Engineer: How does an antibody grip a surface that is partly charged and partly oily? On this type II toxin-antitoxin system RelE/ParE family toxin, from the DPANN group, Glu13, Glu16 and Lys17 share a largely helical site with leucines and aromatic rings.

Analyst: It has to offset the water stripped from those charges while also fitting the nonpolar surface. All the structures and outcomes we discuss come from prediction rather than experiment.

Engineer: The target sequence is: MSYQLKWSNLALESLEKLPFEIAERILKKLDQVKENPKHFIEGLVGLDFKKVRVGDYRVLVDLLENEKIIAIRDLGHRKNIYKKYKTD

The starting antibody Fv, our first reference, is: VH: QVQLVESGGGVVQPGRSLRLSCAASGFTFEDYNMHWVRQAPGKGLEWVAVMYADDGTTDYVDSVKGRFTISRDNSKNTLYLQMNRLRAEDTAVYYCARRKGGRADDDGGLGHRDMDVWGQGTTVTVSS VL: DIQMTQSPSSLSASVGDRVTITCRASQGIGKVLGWYQQKPGKAPKRLIYAADKLDSGVPSRFSGSGSGTEFTLTISSVQPEDFVTYYCLQALIRPYTFGGGTKVEIK

A model of the two together, with the target as the first chain:
């Protein structure tokens, strides 16, 4: 059962700034994820959102199961992305 | 009133340089990503360059990389395009355009992508 | 690069007709597609953003639809001022790419 992706403006700008090949890999991965979200979407300790891994990159998402929506909150390199969101 | 006004176009020979300016008014310039888009005579639109508001990152269409440089001066609310080693195929009307930065506080949902306000354009003609 | 194929390149219509313009992306772009109107000698004006959201001040006769690779701009009842050129734009990944344009002409 396929989910819809909803992108925040912040996430789209983050994607846009990536090299084309990386952005393309992330987009292709998200196509897989929306067909089987629970297989790919992982929780995060201390944070309200979840993640999808794409190589060295992380896509931060909210999974809205009732609406069948994956809300893309942000994305970035694993070394940098969590700095914005300070964990408890 | 939100306004973008381009200037600096003209007629030049191949190999020469021009610098275009885009004066912004009526909005918080530093919150906006800024773009250049061009249109060759009788042709469609082609994106040329972007400069991001938050970190100053730039990128260009491949045909102008190494020759064109986008820059901005937030204190003067002005965007620039330095065009070096001009070629005949660079002949076009050049527009500047704004797009709200991704970090702007916008509760309205996904993606105010693409450019909402454009200038009137300035014409660059490269001919021998 | 993402290729945007816009069709038709031109069409003829009478005032009051329903007009449909299509853009096809070479790969999925979600809803990150804009529609622009350009009058002769003027800069483009945005009509639609996010595939289906009407920009401020744009008449309600304009609407957009689509997601993924297929997108449509519809003018429900063409008015005299609408006989101009329209472009789609994908702005998901750089380089941003426009469709080739559709000139709407009076019959």
């Amino acid at each position: 059962m396929s989910y819809q992706l909803k992108w925040s403006n912040l996430a789209l700008e983050s994607l846009e700034k990536l090299p084309f090949e990386i952005a393309e890999r992330i987009l292709k991965k998200l196509d897989q994820v929306k067909e089987n979200p629970k297989h790919f979407i992982e929780g995060l300790v201390g944070l309200d959102f979840k993640k999808v891994r794409v190589g060295d990159y992380r896509v931060l998402v909210d999974l809205l199961e009732n609406e069948k929506i994956i809300a893309i909150r942000d994305l970035g390199h694993r070394k940098n992305i969590y700095k914005k969101y300070k964990t408890d | 009133q939100v306004q973008l006004v381009e200037s600096g176009g003209g007629v030049v020979q191949p190999g020469r340089s021009l610098r275009l300016s885009c004066a912004a008014s009526g909005f918080t310039f530093e919150d906006y990503n800024m773009h250049w888009v061009r249109q060759a005579p009788g042709k469609g639109l082609e994106w040329v360059a972007v400069m991001y508001a938050d970190d100053g990152t730039t990128d260009y269409v491949d045909s102008v990389k190494g020759r064109f440089t986008i820059s901005r001066d937030n204190s003067k609310n002005t965007l620039y395009l330095q065009m070096n080693r001009l070629r005949a195929e660079d002949t076009a009307v050049y527009y500047c355009a704004r797009r709200k930065g991704g970090r702007a506080d916008d509760d309205g949902g996904l993606g105010h992508r693409d450019m909402d306000v454009w200038g009137q354009g300035t014409t660059v003609t490269v001919s021998s | 690069d993402i290729q945007m194929t816009q069709s038709p390149s031109s069409l003829s219509a009478s005032v009051g007709d329903r007009v449909t313009i299509t853009c096809r992306a070479s790969q999925g772009i979600g809803k990150v597609l804009g529609w622009y109107q350009q009058k002769p000698g003027k800069a483009p004006k945005r009509l639609i953003y996010a595939a289906d959201k009407l920009d401020s001040g744009v008449p309600s006769r304009f609407s957009g639809s689509g997601s993924g690779t297929e997108f449509t701009l519809t003018i429900s009842s063409v008015q005299p001022e609408d006989f101009v050129t329209y472009y789609c734009l994908q702005a998901l990944i750089r380089p941003y790419t426009f469709g080739g344009g559709t000139k709407v002409e009076i019959k």

Numbering runs sequentially along each chain. Antibody residues are marked heavy or light, and unmarked ones are the target's. What does heavy Tyr52Gln do in CDR-H2?

Analyst: Predicted affinity falls sharply. The tyrosine lies against Glu13, Glu16 and Lys17 and hydrogen-bonds to Glu16. Glutamine can hydrogen-bond too but lacks the broad ring, which may be what matters. The variant has no reliable pose to confirm that.

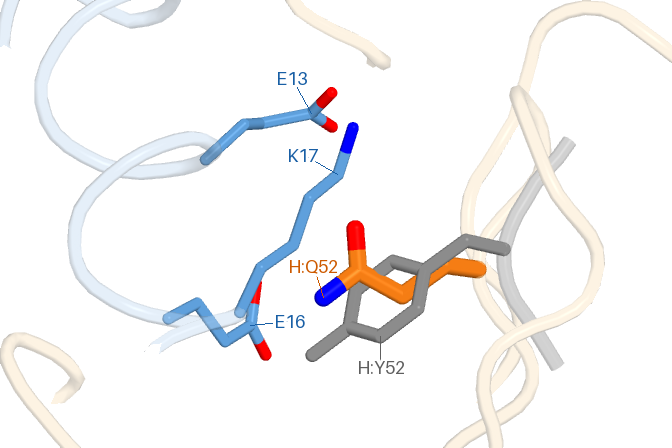
Heavy Tyr52Gln near Glu13, Glu16 and Lys17, with the old side chain gray, the new one orange and target residues blue. In every panel, a dashed line is a polar contact in that particular model; the text follows the consensus of the predictions, so the two can differ.

Engineer: What about heavy Tyr52Arg/light Arg94Lys?

Analyst: Again predicted affinity drops steeply, with no dependable pose. Besides removing the ring, this shortens light Arg94 in CDR-L3, which rests on Lys17 and hydrogen-bonds to the backbone of Glu16 and Lys17. Either replacement could be responsible.

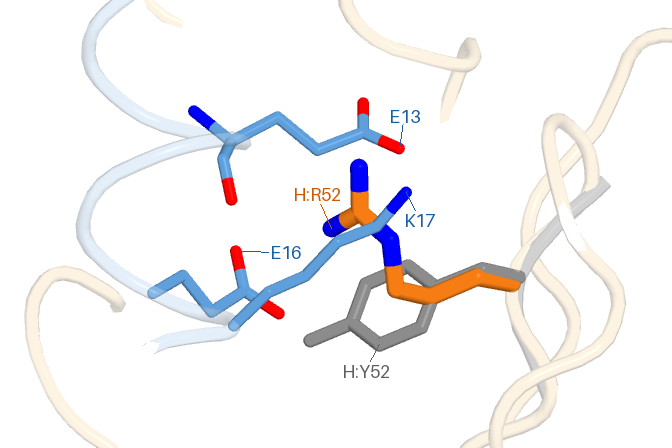
Heavy Tyr52Arg, laid onto the earlier pose, with Glu13, Glu16 and Lys17.

Engineer: And heavy Asp54Gly, also in CDR-H2?

Analyst: It brings a large fall in predicted affinity. The aspartate sits near the like-charged Glu13 but forms a salt bridge with Lys17. Losing that bridge, or loosening the loop, may outweigh any relief from repulsion, though the variant's placement is uncertain.

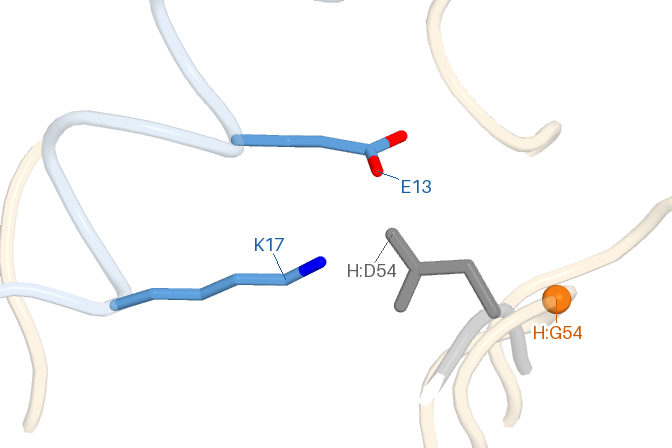
Heavy Asp54Gly with Glu13 and Lys17.

Engineer: How does heavy Arg99Ser/Gly101Ser fare in CDR-H3?

Analyst: Predicted affinity holds about level, so the reference stays. The salt bridge from heavy Arg99 to Glu16 disappears, and the serine makes no lasting contact. Heavy position 101 goes from grazing Glu13 to grazing Phe20. The pose differs, so the bridge may still matter in the original one.

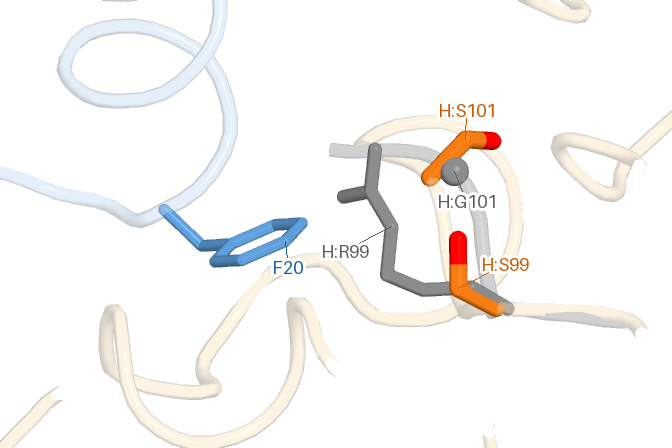
Heavy Arg99Ser/Gly101Ser with Phe20, the old binder laid onto the new pose.

Engineer: What happens with heavy Arg99Ile/Arg113Phe in that loop?

Analyst: Predicted affinity falls a long way. Both arginines pair with Glu16, and heavy Arg113 also packs against it and Leu12. Nonpolar side chains cannot offset that acid's charge, a plausible cause, although no trustworthy pose emerges.

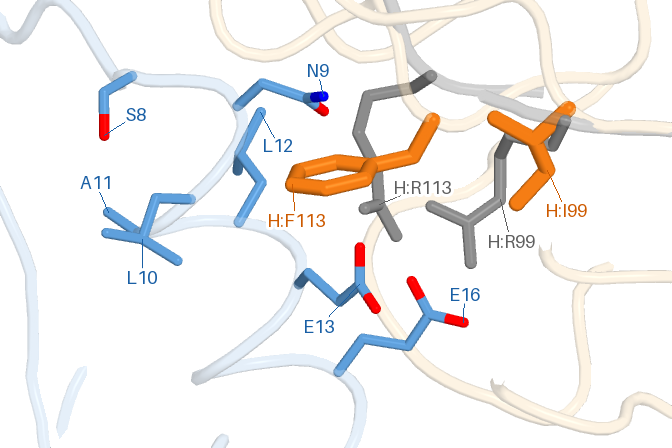
Heavy Arg99Ile/Arg113Phe, laid onto the earlier pose, with target residues including Leu12, Glu13 and Glu16.

Engineer: And heavy Gly101Ser/light Tyr96Phe?

Analyst: Predicted affinity rises, and this becomes the reference. In CDR-L3, light position 96 loses its hydrogen bond to Glu16 but keeps its ring against that residue. Heavy position 101 only brushes Glu13, before and after, while heavy Leu110 leaves Lys6 and Trp7. The hydroxyl seems dispensable, but these contacts don't explain the gain, and neither replacement can take sole credit.

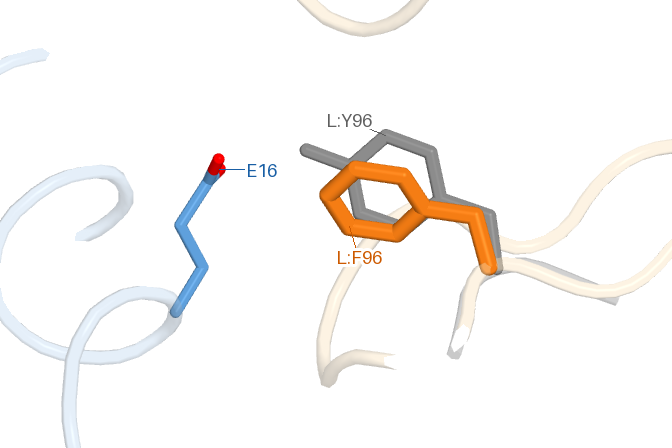
Light Tyr96Phe with Glu16.

Engineer: What does heavy Arg99Asn/Arg113His do?

Analyst: Predicted affinity is far lower, and the pose is unresolved. These side chains are polar, but shorter and largely uncharged, so they probably cannot reproduce the arginines' salt bridges to Glu16.

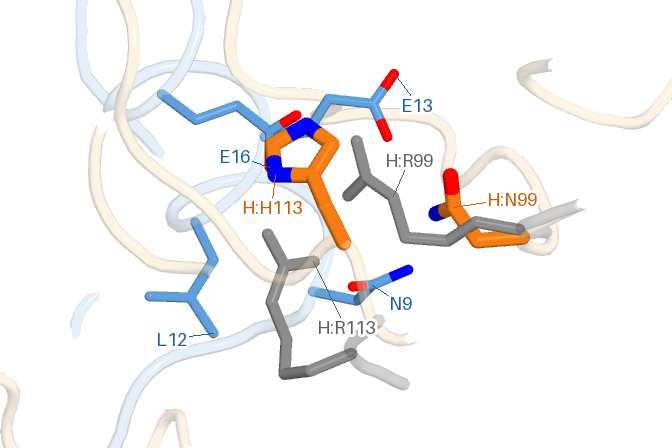
Heavy Arg99Asn/Arg113His, laid onto the earlier pose, with Asn9, Leu12, Glu13 and Glu16.

Engineer: How about heavy Asn33Lys in CDR-H1?

Analyst: There is a steep fall in predicted affinity. A hydrogen bond to Glu13 becomes a salt bridge, and light Ile93 picks up Leu15, but heavy Tyr52 stops packing on Glu13. The longer lysine may disturb its neighbours' fit by more than the charge pair repays.

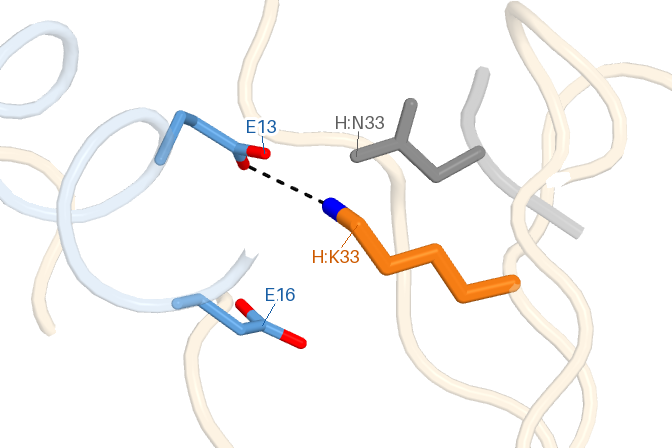
Heavy Asn33Lys with Glu13 and Glu16.

Engineer: And heavy Asp55Glu/light Arg94Phe?

Analyst: Predicted affinity falls heavily, leaving no credible pose. Heavy Asp55 in CDR-H2 forms a salt bridge with Lys17, and glutamate keeps the charge but alters the reach. Phenylalanine's side chain cannot make light Arg94's hydrogen bonds to the target backbone. Their effects can't be separated.

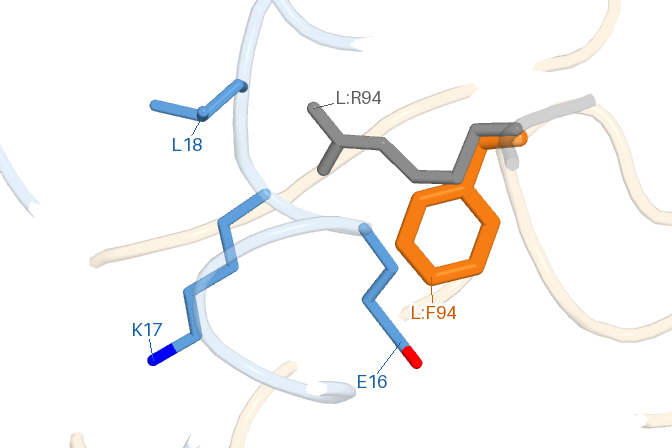
Light Arg94Phe, laid onto the earlier pose, with Glu16, Lys17 and Leu18.

Engineer: What about light Gly30Leu in CDR-L1?

Analyst: This raises predicted affinity and is carried forward. The glycine has no consistent contact, whereas leucine packs against Trp7 and Leu27. Covering that hydrophobic surface probably explains the gain, even though heavy Arg103 now sits near the like-charged Lys84.

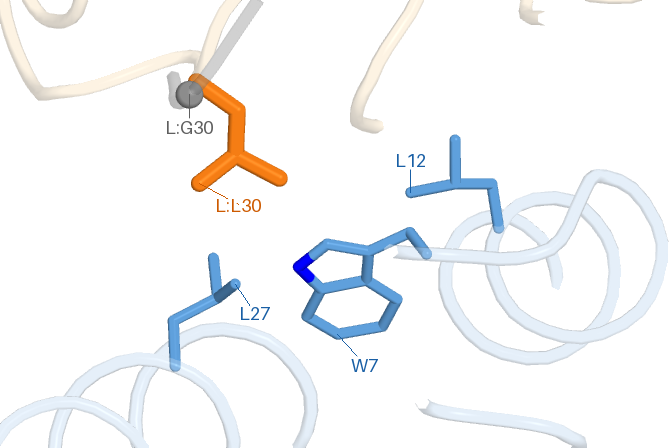
Light Gly30Leu with Trp7, Leu12 and Leu27.

Engineer: And light Ile93Leu in CDR-L3?

Analyst: Predicted affinity rises again, giving a new reference. Isoleucine touches Phe20 and Ala23, and leucine keeps both while adding Leu15. The residues are the same size, so branching farther from the backbone seems to suit this patch's shape.

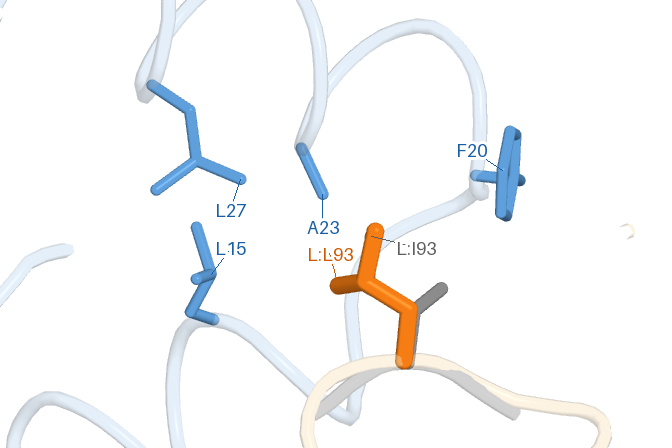
Light Ile93Leu with Leu15, Phe20, Ala23 and Leu27.

Engineer: How does heavy Lys100Leu/Gly109Arg do in CDR-H3?

Analyst: Predicted affinity barely moves, and the reference stands. Heavy position 100 skims Glu13 either way, and the arginine only grazes Trp7, Ser8 and Asn9. Heavy Asp105 gains a hydrogen bond to Asn9 and heavy Leu110 reaches Lys6, but heavy His112 leaves Asn9, so the changes may cancel.

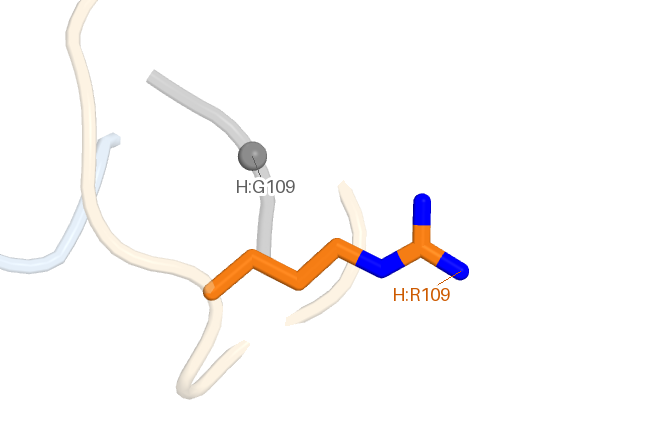
Heavy Gly109Arg, with the old binder laid onto the new pose.

Engineer: And heavy Glu30Ser/Gly109Arg?

Analyst: Predicted affinity is essentially unchanged, so neither is kept. Heavy position 30, in CDR-H1, has no stable contact before or after. Asn9 gains a backbone hydrogen bond with heavy Arg109 and a hydrogen bond with heavy Asp105, but loses heavy His112. Heavy Arg113 also pairs with Glu13, all without evident net benefit.

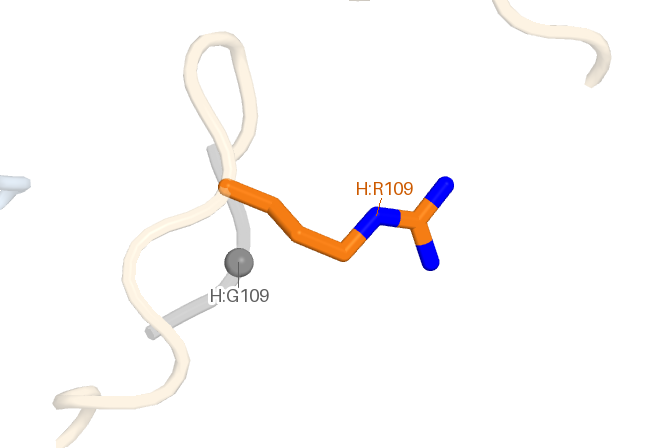
Heavy Gly109Arg, with no target residue close enough to draw.

Engineer: What does heavy Tyr52Lys/Arg113Lys give?

Analyst: A sharp fall in predicted affinity. Heavy Lys52 forms salt bridges with Glu13 and Glu16. Heavy Lys113 keeps the arginine's packing on Leu12 and pairs with Glu16, as light Arg94 now does. Yet the ring's packing is gone, along with hydrogen bonds from heavy Asn33 to Glu13 and light Gln27 to Glu24. Added charge pairs apparently cannot compensate.

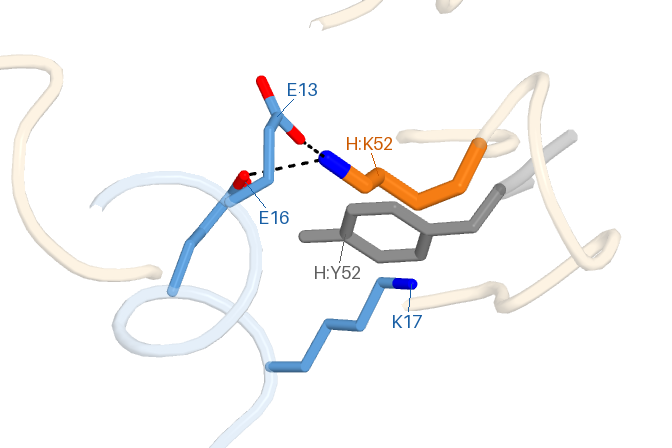
Heavy Tyr52Lys with Glu13, Glu16 and Lys17.

Engineer: And heavy Gly109Arg alone?

Analyst: Predicted affinity stays much the same, and so does the reference. Like glycine, the arginine only skims Asn9, while heavy His112 again loses its packing there. This position seems peripheral.

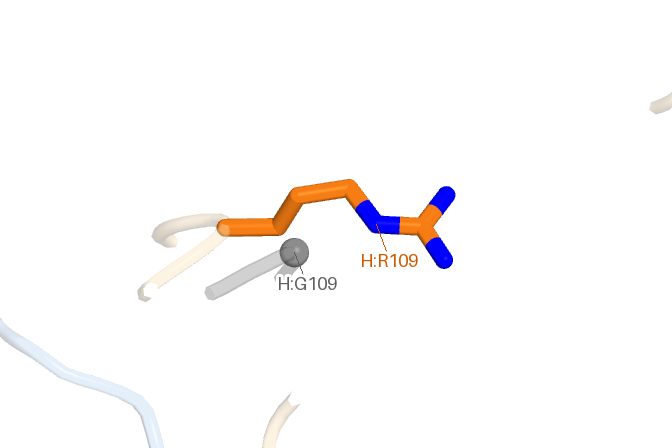
Heavy Gly109Arg, with no target residue within drawing range.

Engineer: What about heavy Tyr52Arg alone?

Analyst: Predicted affinity falls far below the reference. Arginine pairs with Glu13 and Glu16 but brings positive charge against Lys17, and the ring's packing on the acids is lost. Heavy His112 and light Gln27 also lose their partners. Since neutral glutamine fares badly too, the missing ring is a likelier common cause than repulsion.

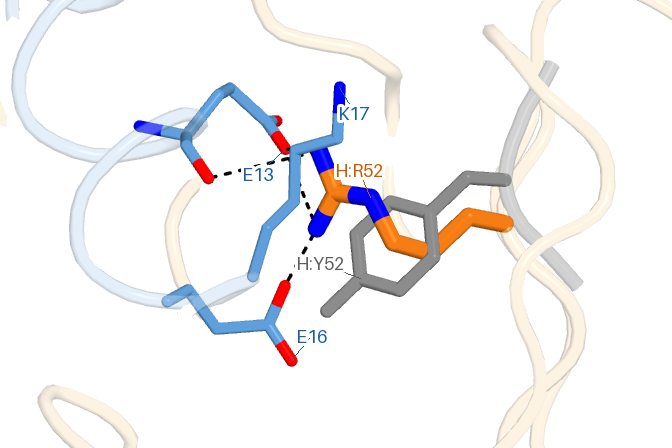
Heavy Tyr52Arg with Glu13, Glu16 and Lys17.

Engineer: Which design comes out best overall?

Analyst: The one carrying heavy Gly101Ser and light Gly30Leu/Ile93Leu/Tyr96Phe. Its predicted affinity is far above the start's, and its interface is modelled with confidence.

Its sequence is: VH: QVQLVESGGGVVQPGRSLRLSCAASGFTFEDYNMHWVRQAPGKGLEWVAVMYADDGTTDYVDSVKGRFTISRDNSKNTLYLQMNRLRAEDTAVYYCARRKSGRADDDGGLGHRDMDVWGQGTTVTVSS VL: DIQMTQSPSSLSASVGDRVTITCRASQGILKVLGWYQQKPGKAPKRLIYAADKLDSGVPSRFSGSGSGTEFTLTISSVQPEDFVTYYCLQALLRPFTFGGGTKVEIK

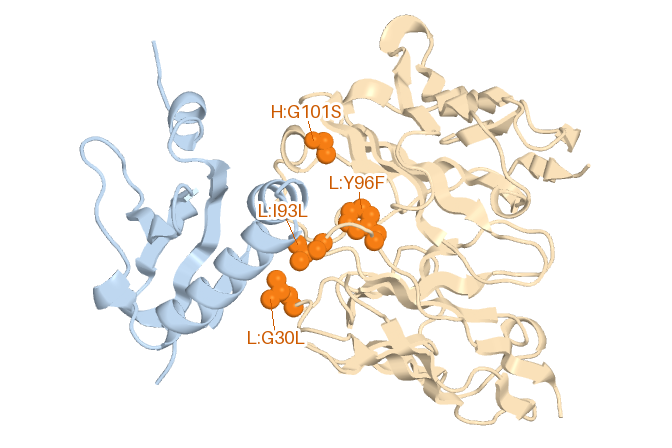
The whole final complex, with the target pale blue, the binder pale orange and side chains that differ from the start as orange spheres.

Engineer: So what does this target want from a binder?

Analyst: At the charged stretch, the predictions favor heavy Tyr52 across Glu13, Glu16 and Lys17, a compact heavy Asn33 at Glu13, and heavy Asp54 facing Lys17. They also support keeping heavy Asp55 on Lys17, light Arg94 on the target backbone, and heavy Arg99 and Arg113 near the acids, though those are only changed alongside other residues. Phenylalanine suffices at light position 96 against Glu16.

On the hydrophobic surface, they favor leucine at light position 30 against Trp7 and at light position 93 against Leu15, Phe20 and Ala23. They argue against removing both heavy arginines together, or putting positive charges at heavy positions 33 and 52 just to make salt bridges.